# A nanobody against a MerR family regulator

The surface covered by the nanobody was mostly helical, with a cluster of arginine and lysine side chains beside a small nonpolar patch. It belonged to a MerR family transcriptional regulator from an Anaerolineales bacterium. All structures and binding effects described here were predicted, and none was measured.

Target sequence: MTDTNLDQFSIGELAKELNITTRTIRYYEERGLIEPERGNGRQRIYTRRERGRLKLILRAKAAGFDLEEVKDVLEIYDIMPSDTAQRIQAQKLIDMTNRRIAEIDAKITELTKLRQALIDHAATLRQMAGEGGQEI

Starting nanobody: QVQLAETGGGLVQPGGARTLSCAASESIFRFYAMGWYRQAPGKPRELVAEILRGGSTNYGDSLKGRFTISRDNAANTVNLQMNNLAPEDTALYYCNAERIRRGESIDYWGQGTQVTVSS

Numbering ran sequentially along each chain, without an antibody scheme. Each step edited the working design, the best so far, and was compared with it.

## The charged contacts of CDR2 and CDR3

Step 1 changed E to V at position 50 and D to L at position 107. E50 had formed salt bridges with target K55 and R59, and D107 with target R51. Predicted binding was far weaker. No reliable pose emerged, plausibly because nonpolar side chains left those charges without partners.

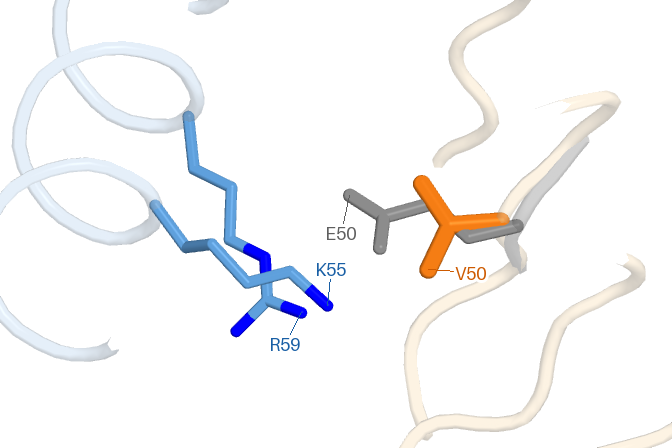
E to V at position 50 is overlaid on the earlier pose, with the old side chain gray, the new orange, and target K55 and R59 blue. Here and below, any dashes link polar atoms that lie close in one sampled model; the text follows the consensus of the predictions, so the two can differ.

Step 2 paired N to H at position 58 with E to K at position 98. N58 had grazed target R59 and A62, while E98 had bridged to target K55 and R59. The calculation strongly disfavored the pair. Its placement was uncertain, but a lysine facing positive residues suggested repulsion.

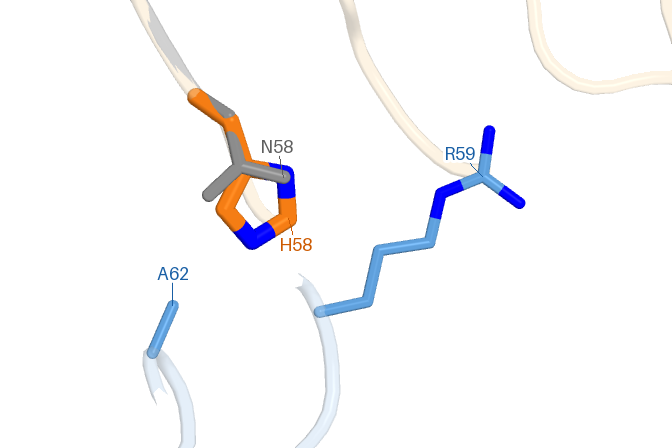
N to H at position 58 is overlaid on the earlier pose beside target R59 and A62.

In step 3, L to Y at position 52 accompanied S to D at position 105. L52 had rested against target R59, and S105 had hydrogen-bonded to target R51. This variant was predicted to bind much worse. An acid near arginine might have seemed suitable, and no dependable contacts were available to explain the result.

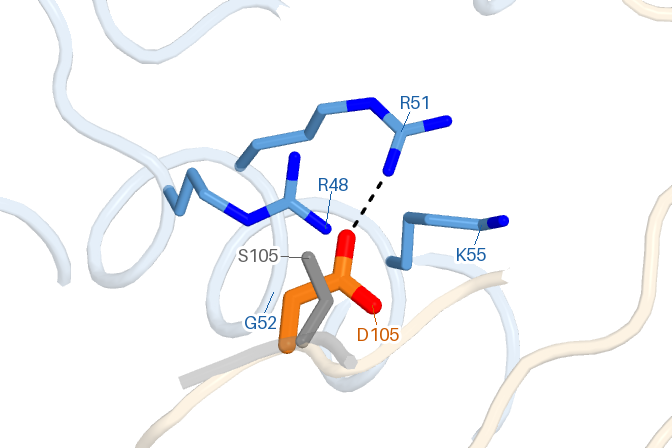
S to D at position 105 appears with target R48, R51, G52 and K55.

## The CDR3 tip and its flanks

Step 4 made R to I at position 102 and G to E at position 103. Both old residues had brushed target Y77, and G103 also target R48 and R49. The edits were expected to reduce affinity sharply. The pose was unresolved; perhaps the loop needed glycine's flexibility.

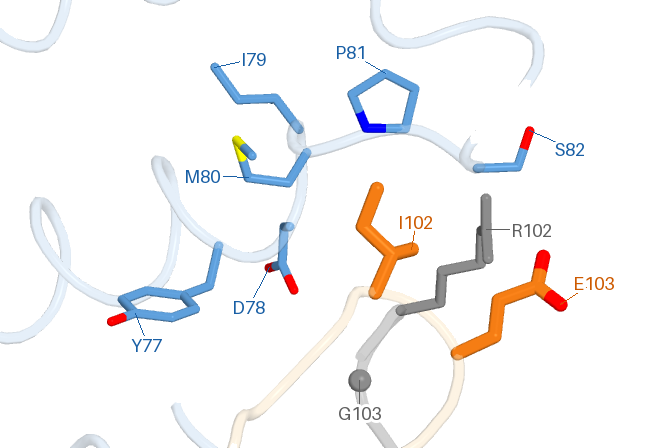
R to I at position 102 and G to E at position 103 appear with target Y77 through S82.

Step 5 combined E to K at position 98, G to E at position 103 and D to Y at position 107. The original acids had paired with target K55, R59 and R51, while G103 lay at the rim. The set was predicted to be highly deleterious. It gave no trustworthy structure, probably reflecting lost charge complementarity.

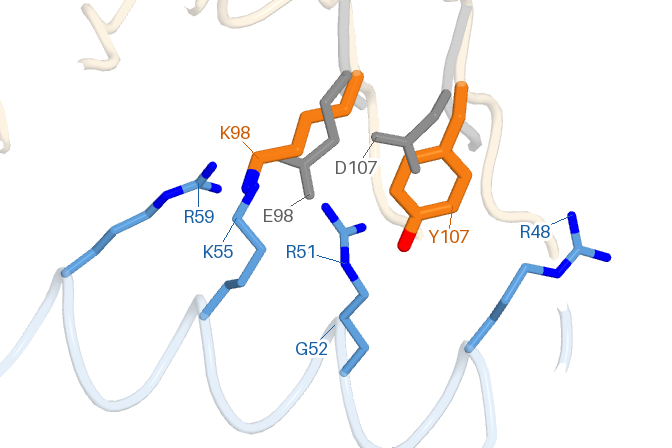
E to K at position 98 and D to Y at position 107 are overlaid on the earlier pose near target R51, K55 and R59.

Step 6 brought E to F at position 50, E to H at position 98 and S to T at position 105. Both glutamates had engaged target K55 and R59, and the serine target R51. Predicted binding fell steeply. Contacts could not be assigned, though removing both acids was a likely cause.

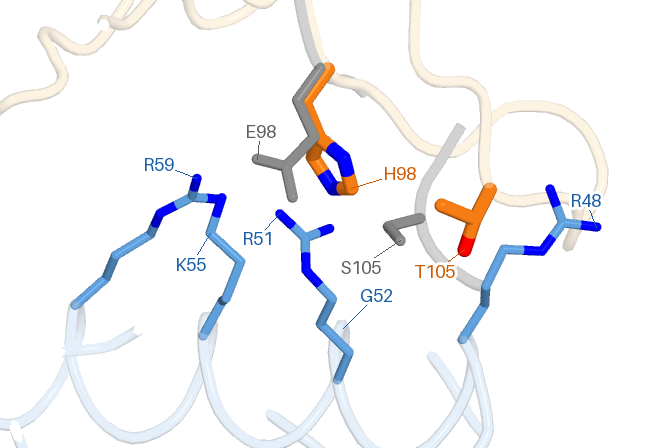
E to H at position 98 and S to T at position 105 are overlaid on the earlier pose near target R51, K55 and R59.

Step 7 tried I to W at position 100, R to I at position 102 and G to E at position 103. I100 had nestled against target G52, L56 and Y77; the others had made only glancing contact. The combination was heavily disfavored by the calculation. Without a settled pose, tryptophan's bulk and the lost glycine both remained suspects.

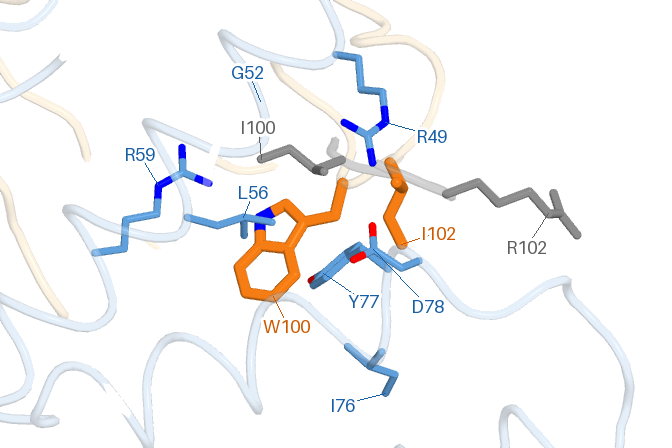
I to W at position 100 and R to I at position 102 are overlaid on the earlier pose near target G52, L56 and Y77.

Step 8 made E to D at position 98, R to S at position 101 and S to F at position 105. E98 had paired with target K55 and R59, R101 had lacked a steady partner, and S105 had bonded to target R51. The variant was predicted to bind better, and all three edits entered the working design.

D98 kept both salt bridges, S101 stayed free, and F105 lay against target G52 and K55. Glycine leaves a helix surface open to a flat ring, so this packing may have driven the gain, although no edit was isolated. Meanwhile, binder E50 lost its bridge to target K55, and binder I100 and E104 lost their packing against target G52 and R48, respectively.

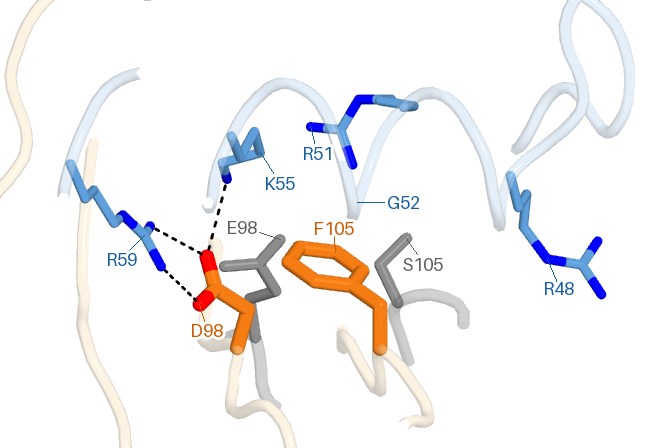
S to F at position 105 and E to D at position 98 appear with target G52, K55 and R59.

## The packing along the target helix

Step 9 changed L to F at position 52 and I to E at position 100. L52 had leaned on target R59, and I100 on target L56 and Y77. Predicted binding was much weaker. No clear arrangement emerged, but burying a charge against a nonpolar patch was probably costly.

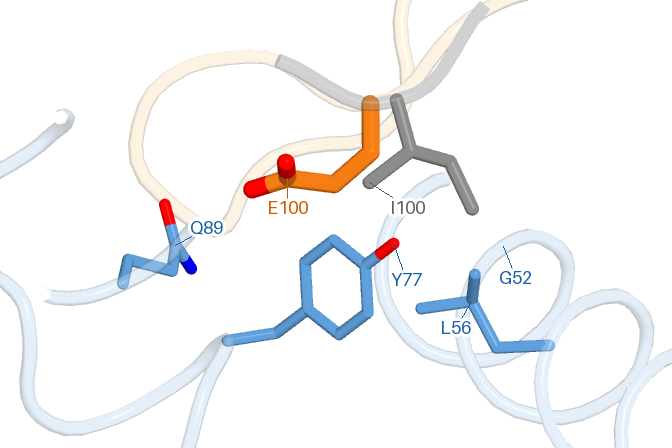
I to E at position 100 appears with target G52, L56 and Y77.

Step 10 joined L to Y at position 52 with R to D at position 102. The leucine had contacted target R59, and the arginine had skimmed target P81 and Q86. The calculation strongly disfavored this variant, leaving its pose uncertain. Aromatic rings at position 52 had repeatedly accompanied losses, suggesting a poor fit, though never as lone edits.

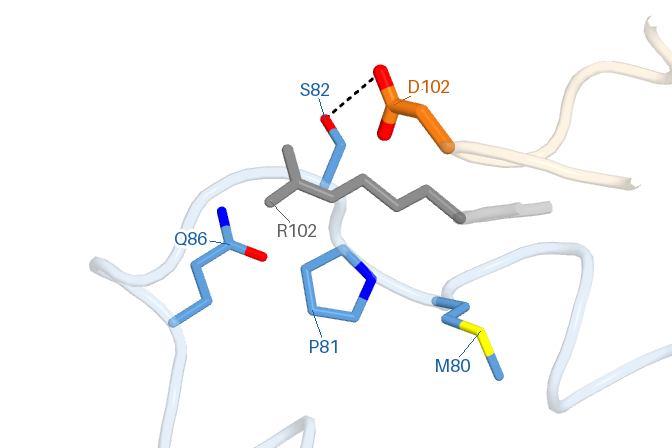
R to D at position 102 appears with target M80, P81, S82 and Q86.

In step 11, L to S at position 52 came with G to L at position 103. L52 had covered part of target R59, and G103 had just reached target Y77. A large reduction in affinity was expected. The complex was poorly defined; lost packing or a stiffer loop could have been responsible.

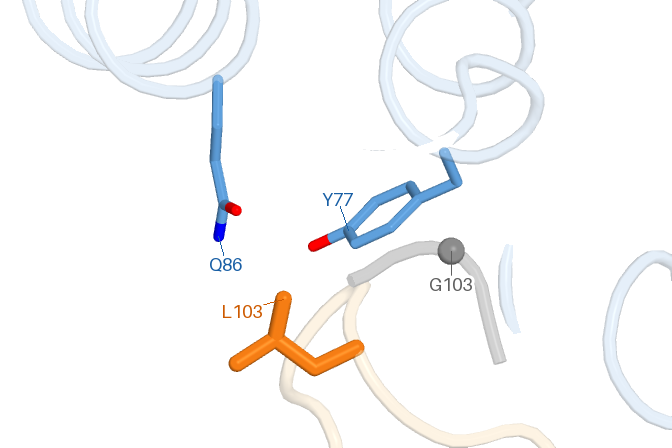
G to L at position 103 is overlaid on the earlier pose near target Y77 and Q86.

Step 12 made I to R at position 100, S to R at position 101 and R to S at position 102. Of these residues, only I100 had made firm contact, with target L56 and Y77. The variant was predicted to bind far worse. It could not be placed reliably, possibly because position 100 again carried a charge.

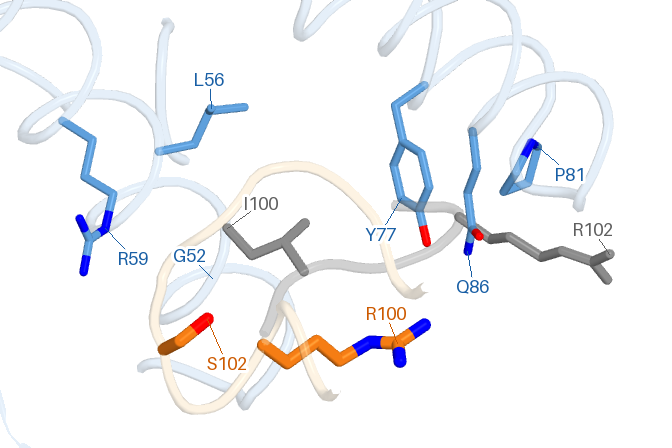
I to R at position 100 and R to S at position 102 appear with target L56, Y77, P81 and Q86.

Step 13 combined L to Q at position 52, F to L at position 105 and D to Y at position 107. L52 had touched target R59, F105 target G52 and K55, and D107 target R51. Together the edits were predicted to be severely deleterious. No convincing pose resulted, perhaps because packing and a salt bridge were disturbed at once.

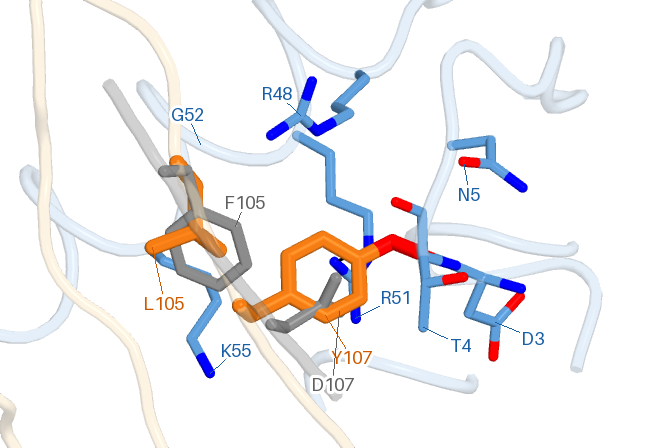
F to L at position 105 and D to Y at position 107 appear with target R51, G52 and K55.

Step 14 introduced R to K at position 102 and F to K at position 105. R102 had grazed target P81 and Q86, while F105 had covered target G52 and K55. Predicted binding weakened greatly. The new contacts were unclear, but lysine at position 105 plausibly traded packing for repulsion.

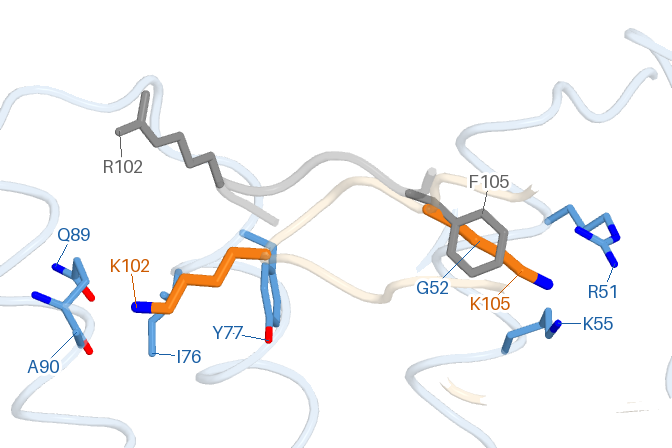
R to K at position 102 and F to K at position 105 are overlaid on the earlier pose near target R51, G52, K55 and Y77.

Step 15 tried E to Q at position 50, N to G at position 58 and F to I at position 105. E50 had bridged to target R59, N58 had brushed target A62, and F105 had met target G52 and K55. The set was expected to reduce affinity substantially. With no dependable structure, losing the charge or the ring offered only a tentative explanation.

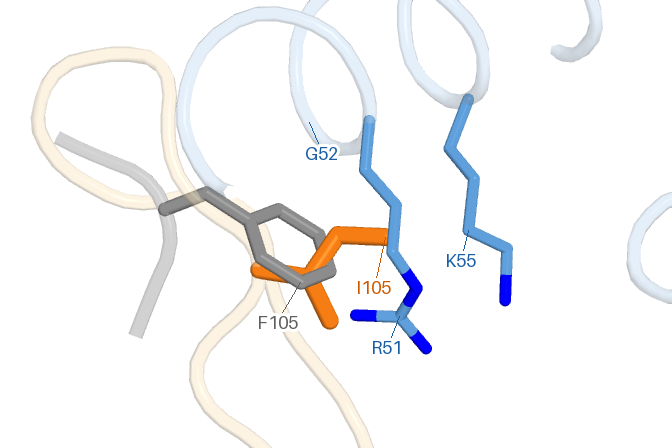
F to I at position 105 appears with target R51, G52 and K55.

Step 16 changed I to F at position 100 and R to T at position 102. I100 had rested on target L56 and Y77, and R102 had skimmed target P81 and Q86. Predicted binding was stronger, and both edits were kept.

F100 pressed against target G52, K55 and L56, while T102 only grazed target Y77. Binder F105 left target K55 and gained target R49 and R53, and binder E50 recovered its bridge to target K55. The rings seemed to cover the helix more fully together, although threonine's share could not be separated.

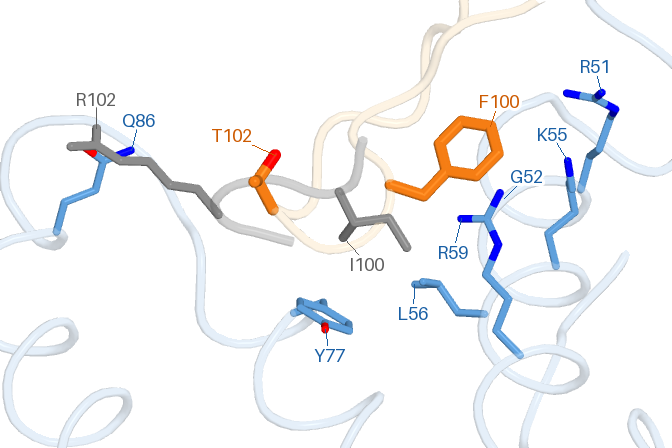
I to F at position 100 and R to T at position 102 appear with target G52, K55, L56 and Y77.

## The whole interface

The best design came from step 16 and carried D98, F100, S101, T102 and F105. It was predicted to bind far better than the starting nanobody, with moderate confidence in the modelled interface.

Final nanobody: QVQLAETGGGLVQPGGARTLSCAASESIFRFYAMGWYRQAPGKPRELVAEILRGGSTNYGDSLKGRFTISRDNAANTVNLQMNNLAPEDTALYYCNADRFSTGEFIDYWGQGTQVTVSS

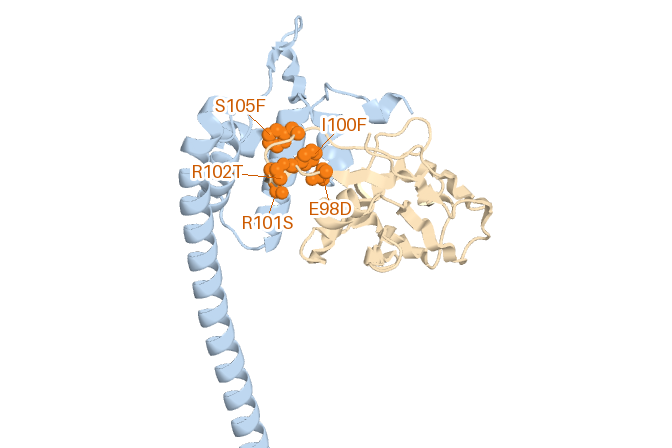
The final complex shows the target in pale blue and the binder in pale orange, with side chains that differ from the start as orange spheres.

So what did this target want? The predictions favored acids facing its positive helix: binder E50 against target K55 and R59, D98 against target R59, and D107 against target R51. They also favored nonpolar packing, with leucine at position 52 and phenylalanines at positions 100 and 105, the rings gathered around target G52 and L56. The framework, never edited, added contacts from Y37, P44, R45 and L47 to target K16 or E17, and from Y94 and W109 to target T4.

The calculations disfavored variants that removed those negative charges, put a charge at position 100 or 105, or replaced binder L52 or G103. Because edits always came in groups, each preference remained an inference. Overall, the predictions favored keeping the salt bridges and laying flat, uncharged rings on the helix beside them.